# Fitting a minibinder to an SRPBCC family protein

The surface covered by this binder ran across several β-strands, a neighbouring helical patch and the loops around them, mixing hydrophobic side chains with histidines and charged residues. It belonged to an SRPBCC family protein from Alphaproteobacteria, possibly a single domain of it.

Target sequence: MIYHEHTRSIDATPEEVWSVLGRFMHIDEFAPEVKSVDALTDGADGRGSKRRCHFENGTSLVEEVIDWQANRGYTVRLSEMAAMPLREANAGIAIEPLARGRSKVRRGMQYRVKYGPLG

The starting design was a 90-residue minibinder that laid its long first helix along this surface.

Starting sequence: MKKKKKKKLAKELAVFMAASDFVWLIQSIKDSNGNPEEAEEFIEFYSGDDPEIKEFLEKAFSLVGNPEELIKFLEENQEVLEKLMKKIFQ

Structure prediction before any mutation:
């Protein structure tokens, strides 16, 4: 599987970053491309939590939490990804504390690609 | 944290996430078989008749080998990036 990651320093504490990113069932409030979210699981967010993200074109995808560390990040497995050229994908976010109340945010993706148009 | 500061933080995070996801999307196209036809097909499909998106995509693909420059370009062109991400999921 292929892996890529990128990082960015953010002028906010890990807890402040998490107050945005950790609201797993409410990503549509902050991600403009997400029209709405259906919570597919009940209870507190964590491993096994599952959401369906709906987009403006009526398509959707499903994300299931496979790792969850409050104030530090999570990893999801993506499925039902009709609009993407991917077979298997995990996406992650990690939050590392930095000095003076700042954070380093890491976005990572692990995936296999479809083989061309015949895929 | 104030509502206004939280919205500013959320916007900054959303842009970073979108740019990062976009980088691995175009990098994965390049990695899949190195076929320039695949990049041209991607550009043609998602630009449609919008020359701003076409020019943006051509520039982004030209920077794939320099990811720091690519991320900077994407973050400096947030409005086009957001329009394109909506098209991809449209």
């Amino acid at each position: 599987m292929i892996y890529h990651e990128h990082t960015r320093s953010i002028d906010a504490t890990p807890e402040e970053v998490w107050s945005v990113l950790g609201r797993f069932m409410h990503i549509d409030e902050f991600a403009p491309e997400v029209k709405s979210v259906d919570a597919l699981t009940d209870g507190a967010d964590g491993r096994g939590s599952k959401r369906r993200c709906h987009f403006e074109n009526g398509t959707s995808l499903v994300e299931e939490v496979i790792d969850w560390q409050a104030n530090r990040g999570y990893t999801v497995r993506l499925s039902e990804m009709a609009a993407m050229p991917l077979r298997e994908a995990n996406a992650g976010i990690a939050i590392e504390p930095l000095a003076r109340g700042r954070s380093k945010v890491r976005r990572g993706m692990q995936y296999r690609v479809k083989y061309g148009p015949l895929g | 944290m104030k509502k206004k500061k939280k919205k500013k933080l959320a916007k900054e995070l959303a842009v970073f996430m979108a740019a990062s996801d976009f980088v691995w999307l175009i990098q994965s196209i390049k990695d899949s078989n190195g076929n320039p036809e695949e990049a041209e097909e991607f550009i043609e499909f998602y630009s449609g008749d919008d020359p701003e998106i076409k020019e943006f995509l051509e520039k982004a693909f030209s920077l794939v080998g320099n990811p720091e420059e690519l991320i900077k370009f994407l973050e400096e062109n947030q409005e086009v990036l957001e329009k394109l991400m909506k098209k991809i999921f449209q």

All structures and binding changes here were computed by a model, and none were measured. Each round applied mutations to the incumbent, the best design up to that point, and was compared against it.

Round 1. The predicted effect of E38W on binding was positive. The binder's position 38 sat in helix 2, and neither the glutamate nor the tryptophan made a steady contact with the target, so the contacts did not explain the gain. Trp38 was carried forward.

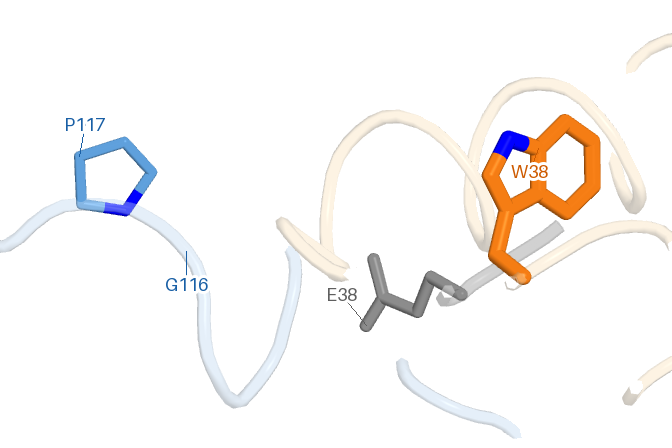
E38W near target Gly116 and Pro117, with the old side chain in gray, the new one in orange and the target's residues in blue. These views use one predicted model apiece and draw its polar contacts as dashes; some don't hold up in repeat predictions, and the text doesn't count them.

Round 2. The K4L variant was scored against the incumbent, and its predicted binding was equivalent. Near the start of the binder's helix 1, lysine and leucine both stayed clear of the target, which probably made the lost charge unimportant. The mutation was dropped.

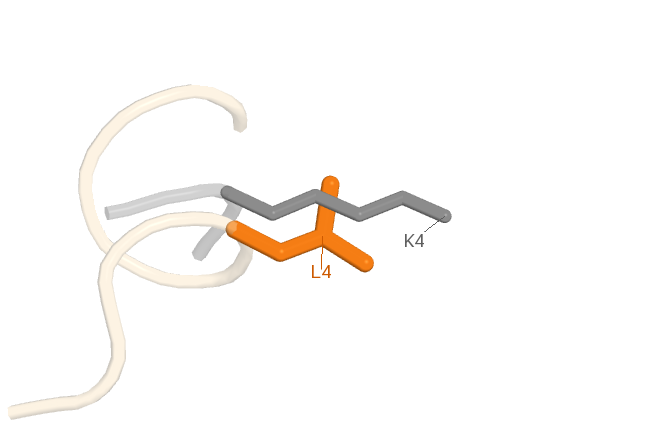
K4L, with no target residue close enough to be drawn.

Round 3. Following D21N, the modelled complex was equally stable. The binder's Asp21, midway along helix 1, had formed a salt bridge with target Arg107 while sitting close to the like charge of target Glu33. Asparagine hydrogen-bonded to both. Losing an attraction and a repulsion together may have evened out, and the incumbent stayed.

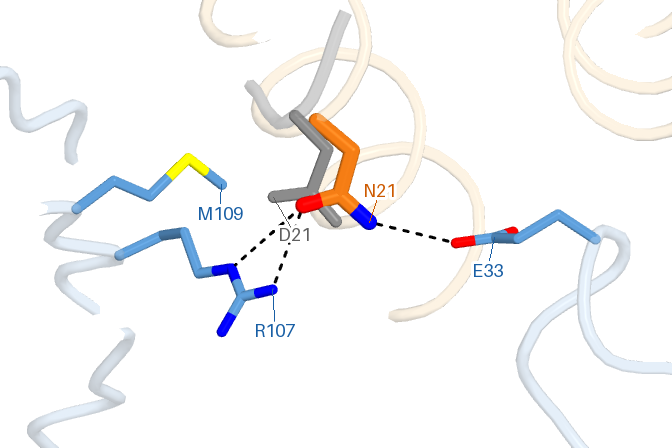
D21N with target Glu33, Arg107 and Met109.

Round 4. L9F+W24F had a neutral effect on predicted binding. In helix 1, Phe9 kept leucine's contacts with target Ala12, Glu16 and Val20 and added Ile10 and Val17. At binder position 24, tryptophan had rested on target Leu78, Met84, Leu86, Met109 and Tyr111, whereas phenylalanine lay against the strands at His4 to His6 and Arg107 to Met109. Meanwhile, the binder's Lys6 and Ala10 lost touch with target Val20. Neither mutation was kept.

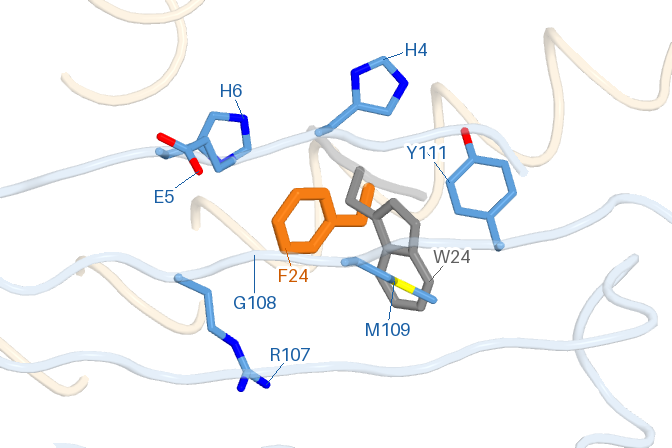
W24F with target His4, Glu5, His6, Arg107, Gly108, Met109 and Tyr111.

Round 5. Set against the incumbent, S28T+K86V+F89R was predicted to bind about as well. The binder's residue 28 shifted from target Tyr111 to Pro85 and Leu86, and Val86 in helix 5 gave up lysine's contact with target Pro32. In the binder's tail, Phe89 had touched target Glu33, Phe55 and Asn57; arginine instead hydrogen-bonded to the backbone of target Asp28, Ala31 and Pro32. The exchange brought no net gain and was discarded.

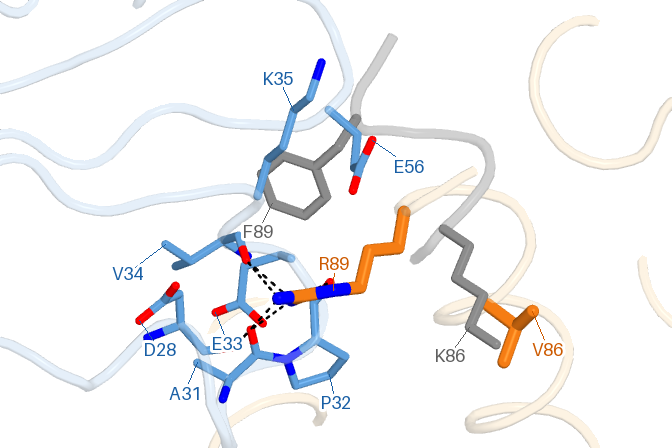
F89R and K86V, with the old binder laid onto the new pose, near target Asp28, Ala31 to Lys35 and Glu56.

Round 6. After S28A, the complex was predicted to be just as stable. Alanine leaned on target Tyr111 as serine had, suggesting that this helix 1 site did not need the hydroxyl. The incumbent kept its serine.

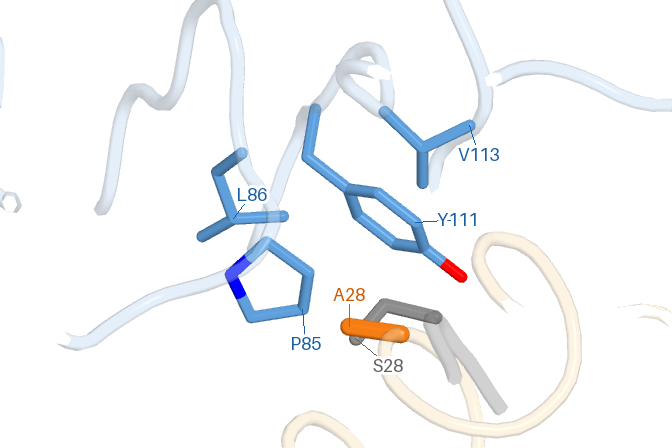
S28A with target Pro85, Leu86, Tyr111 and Val113.

Round 7. The computed effect of F16V+I71M on binding was neutral. The binder's Phe16 had spread over target His6, Thr7, Arg8, Val105 and Arg107, while valine reached only Arg8. In helix 4, Met71 touched target His6 as isoleucine had. The contacts did not explain why losing so much packing cost so little. The pair was set aside.

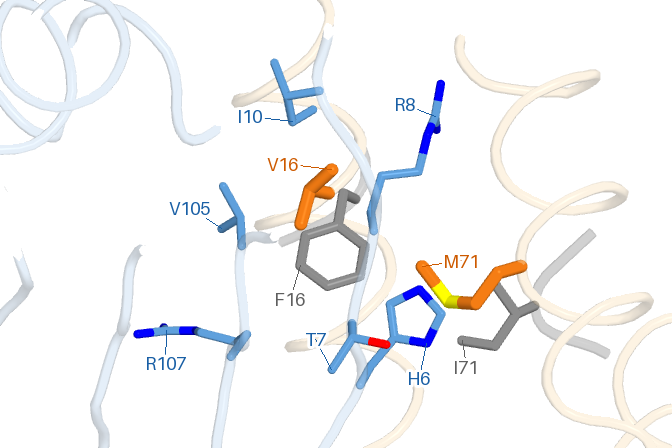
F16V and I71M with target His6, Thr7, Arg8, Ile10, Val105 and Arg107.

Round 8. The K6M+E82S+K86R variant was judged equivalent to the incumbent in predicted binding. The binder's Lys6 had touched target Ser19 and Val20 and hydrogen-bonded to the Ser19 backbone, but methionine only grazed that helix. Both helix 5 mutations removed contacts with target Pro32. These peripheral interactions seemed dispensable, and the incumbent was unchanged.

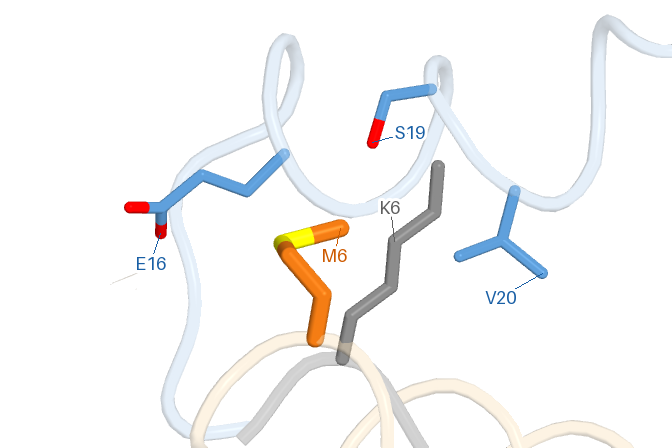
K6M with target Glu16, Ser19 and Val20.

Round 9. Following D21N+W24F, the modelled complex was more stable. The binder's Asn21 again hydrogen-bonded to target Glu33 and Arg107, and Phe24 settled on target His4, His6, Arg107, Gly108 and Met109. Further hydrogen bonds appeared along helix 1, from Ser20 to target Arg107, Gln27 to target His4 and the Ser28 backbone to target Tyr111. D21N had been neutral alone, and W24F neutral beside L9F, so the two may have cooperated in seating the helix, or L9F may have masked a benefit. Both were carried forward.

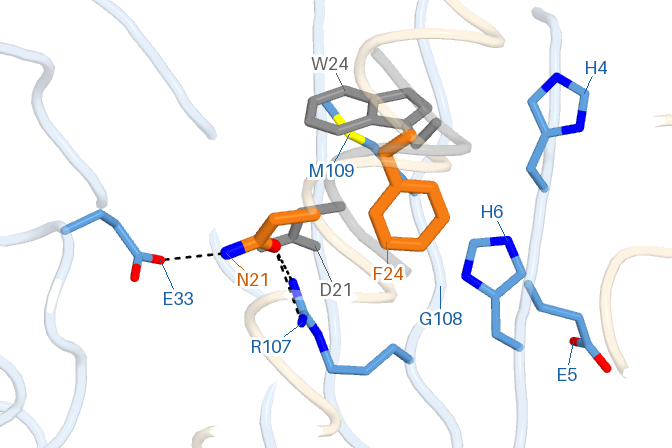
W24F and D21N with target His4, Glu5, His6, Glu33, Arg107, Gly108 and Met109.

Round 10. K6Q+M17W was neutral for predicted binding. In helix 1, Trp17 kept methionine's contacts with target Phe30, Ile93 and Arg107, added Leu21 and Ile27, and made a backbone hydrogen bond to Arg107. Gln6 only brushed target Ser19 and Val20, where lysine had rested. The largely hydrophobic pocket apparently had room for a big ring, but the pair offered no advantage and was dropped.

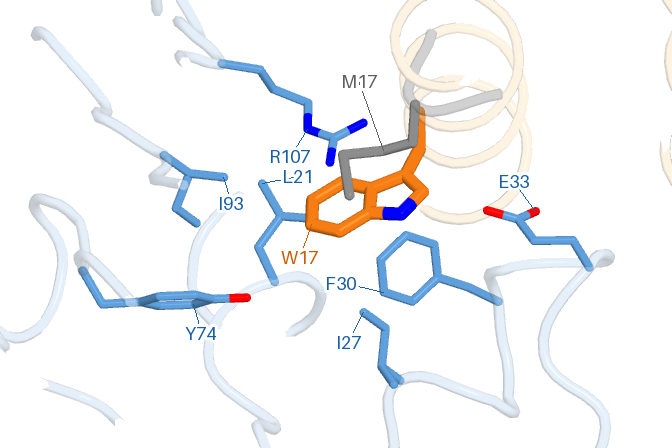
M17W with target Leu21, Ile27, Phe30, Glu33, Tyr74, Ile93 and Arg107.

Round 11. Compared with the incumbent, K5T+S20T was expected to bind similarly. The binder's Thr5 lost lysine's salt bridge with target Glu16. Thr20 preserved serine's contact with target His6 and its hydrogen bond to Arg107, as suits another small hydroxyl side chain. Neither mutation was retained.

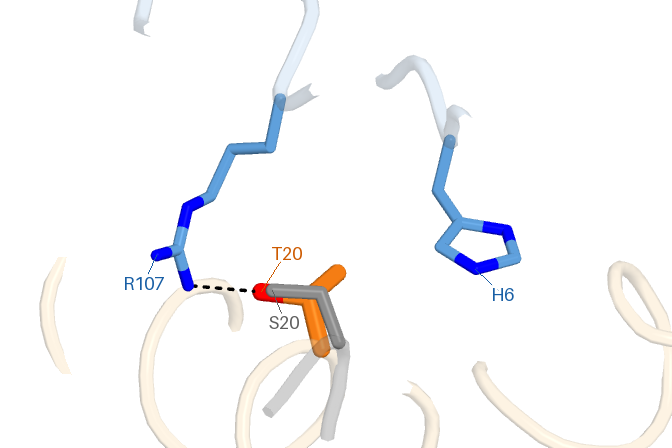
S20T with target His6 and Arg107.

Round 12. With M1I+E75A, the predicted complex was less stable. The binder's Met1 had touched target Glu16, and its Glu75, in helix 4, had formed a salt bridge with target Arg8. Neither replacement held a steady contact, and the binder's Glu12 also stopped packing against Arg8. A looser hold on that arginine was a plausible cause, though the mutations were not tested separately. Both were rejected.

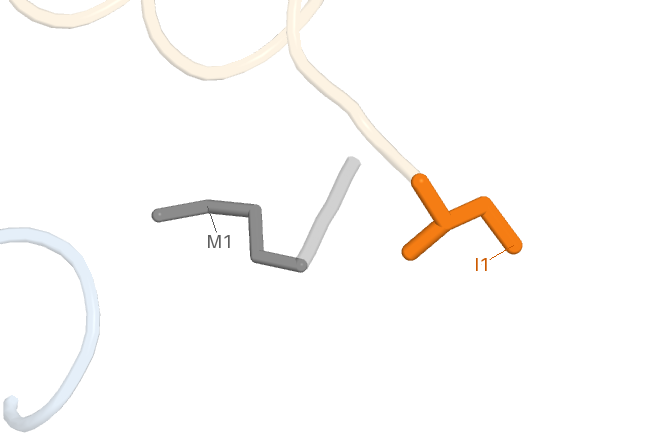
M1I, with the old binder laid onto the new pose and no target residue close enough to be drawn.

Round 13. The effect of A14G+S20T on predicted binding was positive. The binder's Ala14 had rested on target Phe30, while glycine just skimmed Phe30, Ala31 and Pro32. Thr20 maintained the contacts with target His6 and Arg107. Nearby, the binder's Ala18 reached target Pro32, and its Met17 gained target Ile27 while ceasing to pack on Ile93 and Arg107. Removing a methyl group may have let helix 1 settle differently, but A14G was never tested alone. Both mutations joined the incumbent.

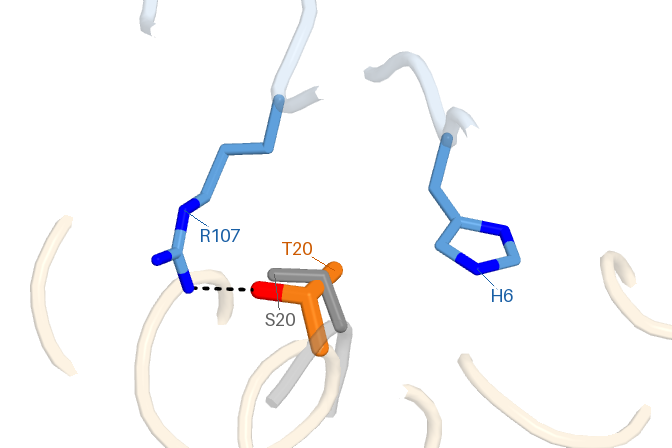
S20T beside target His6 and Arg107.

Round 14. The F24E+E82F variant was scored against the incumbent, and its predicted binding was worse. The binder's Glu24 hydrogen-bonded to target His4 and His6 and still touched Met109, but lost the ring's contacts with Arg107 and Gly108. Phe82 pressed on target Pro32, which glutamate had scarcely reached. Putting a charge where an aromatic ring had packed was the likelier cost, although it was not isolated. The incumbent stood.

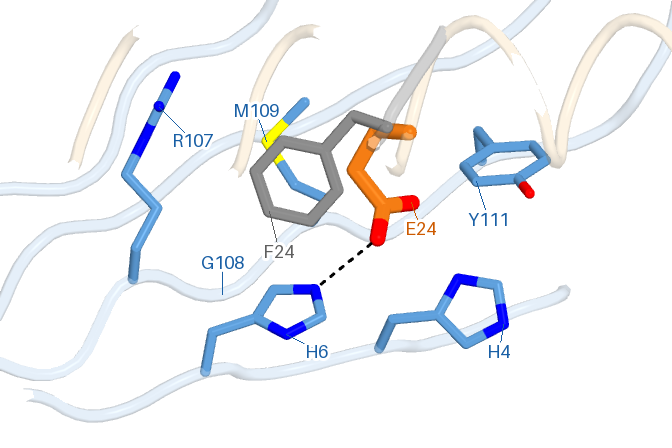
F24E with target His4, His6, Arg107, Gly108, Met109 and Tyr111.

Round 15. Following L9V+N21Y, the modelled complex was less stable. The binder's shorter Val9 held target Val17 and Val20 but lost Ala12 and Glu16. Tyr21 lay against target Glu33 and Phe55, giving up asparagine's hydrogen bonds to Glu33 and Arg107. Either thinner packing or the lost polar link could have been responsible, and neither mutation was kept.

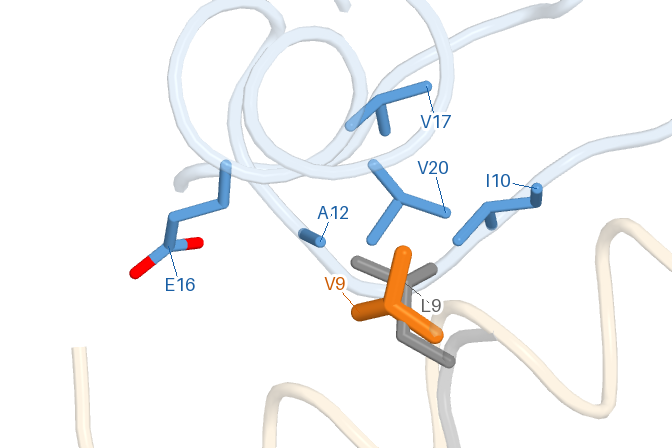
L9V with target Ile10, Ala12, Glu16, Val17 and Val20.

Round 16. S28A+W38E+F89A had a strongly negative effect on predicted binding. The binder's Ala28 kept target Leu86 but lost Tyr111. Ala89 traded phenylalanine's contact with target Ala83 for packing and a backbone hydrogen bond at Asn57, and position 38 still had no steady partner. These modest changes did not account for so large a fall. Since Trp38 had helped in round 1 and S28A had been neutral in round 6, the return to glutamate was a reasonable, unproven suspect. The variant was discarded.

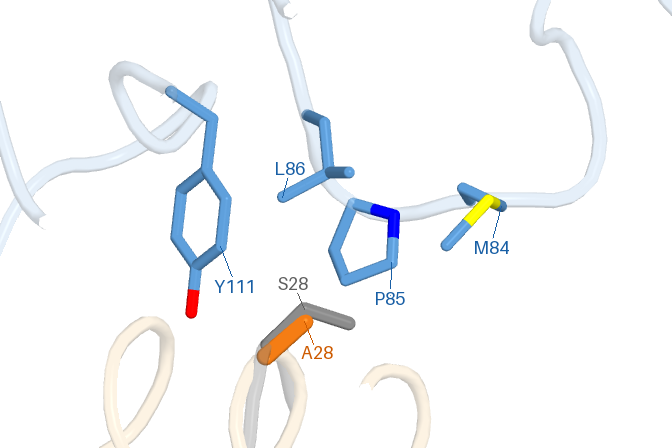
S28A with target Met84, Pro85, Leu86 and Tyr111.

Round 17. Against the incumbent, L9Q+M17P+F89L was predicted to bind far worse. The binder took a different pose, in which Gln9 had left the patch around target Val17 and Val20 for Arg8. Pro17 lost methionine's contacts with target Ile27, Phe30 and Arg107, and Leu89 had no steady partner. Proline tends to break helices and glutamine suits hydrophobic patches poorly, so either could have unseated helix 1. None of these mutations survived.

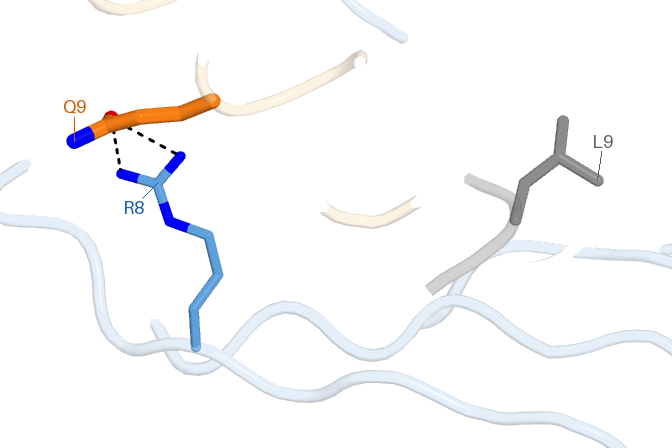
L9Q near target Arg8, with the old binder laid onto the new pose.

Round 18. After N33G+E82I+F89A, the complex was predicted to be more stable. The binder's loop position 33 made no steady contact before or after. Ile82 packed against target Pro32, a nonpolar ring that glutamate had only grazed. Ala89 moved from phenylalanine's site at target Ala83 to Glu33 and Phe55, with a backbone hydrogen bond to Asn57, and the binder's Glu75 gained packing on target Arg8. No mutation could take sole credit, and F89A had also featured in the steep loss of round 16. All three were kept.

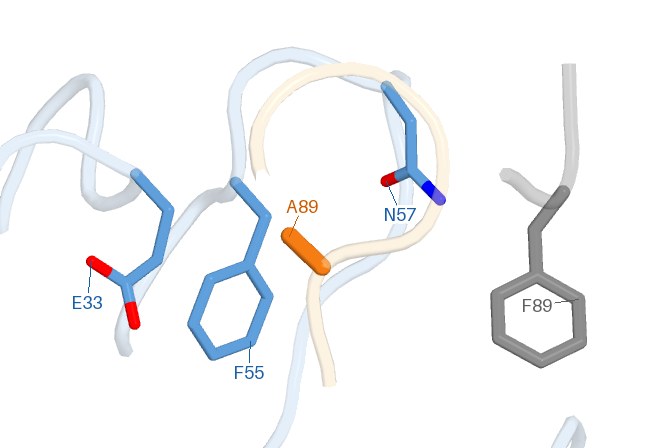
F89A with target Glu33, Phe55 and Asn57, the old binder laid onto the new pose.

The round 18 design was the best overall, carrying A14G+S20T+D21N+W24F+N33G+E38W+E82I+F89A. Its predicted binding was far better than that of the starting design, and its interface was modelled with confidence.

Final sequence: MKKKKKKKLAKELGVFMAATNFVFLIQSIKDSGGNPEWAEEFIEFYSGDDPEIKEFLEKAFSLVGNPEELIKFLEENQEVLIKLMKKIAQ

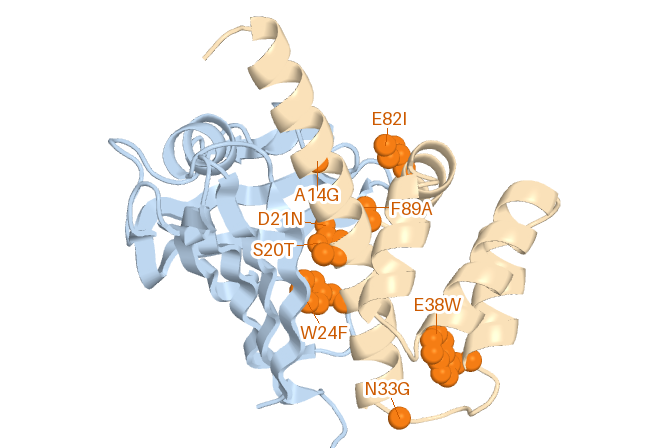
The whole final complex, with the target in pale blue, the binder in pale orange and the side chains that differ from the start as orange spheres.

For this target, the predictions favored an unbroken first helix with hydrophobic side chains facing the target's helical patch. The binder's Leu9 and Leu13 covered target Val17 and Val20, and its Met17 met target Ile27 and Phe30. Larger rings were tolerated at positions 9 and 17, and glycine at 14 came with a gain. Along the strands, the preferred combination was a small hydroxyl side chain at binder position 20, a neutral amide at 21 linking target Glu33 and Arg107, and phenylalanine at 24 against target His4, His6 and Met109.

Around that core, the predictions favored keeping the binder's Glu12 and Glu75 beside target Arg8, and the best design placed Ile82 on target Pro32 and Ala89 by target Phe55 and Asn57. Trp38 was favored too, despite lacking a steady contact. Most losses accompanied changes to helix 1: a shorter or polar residue at 9, proline at 17, tyrosine at 21 or glutamate at 24. Removing Met1 and Glu75 together also lowered predicted binding, as did the set that removed Trp38. Each of these came with other mutations, so they were things to avoid on the evidence of combinations, with no individual penalty established.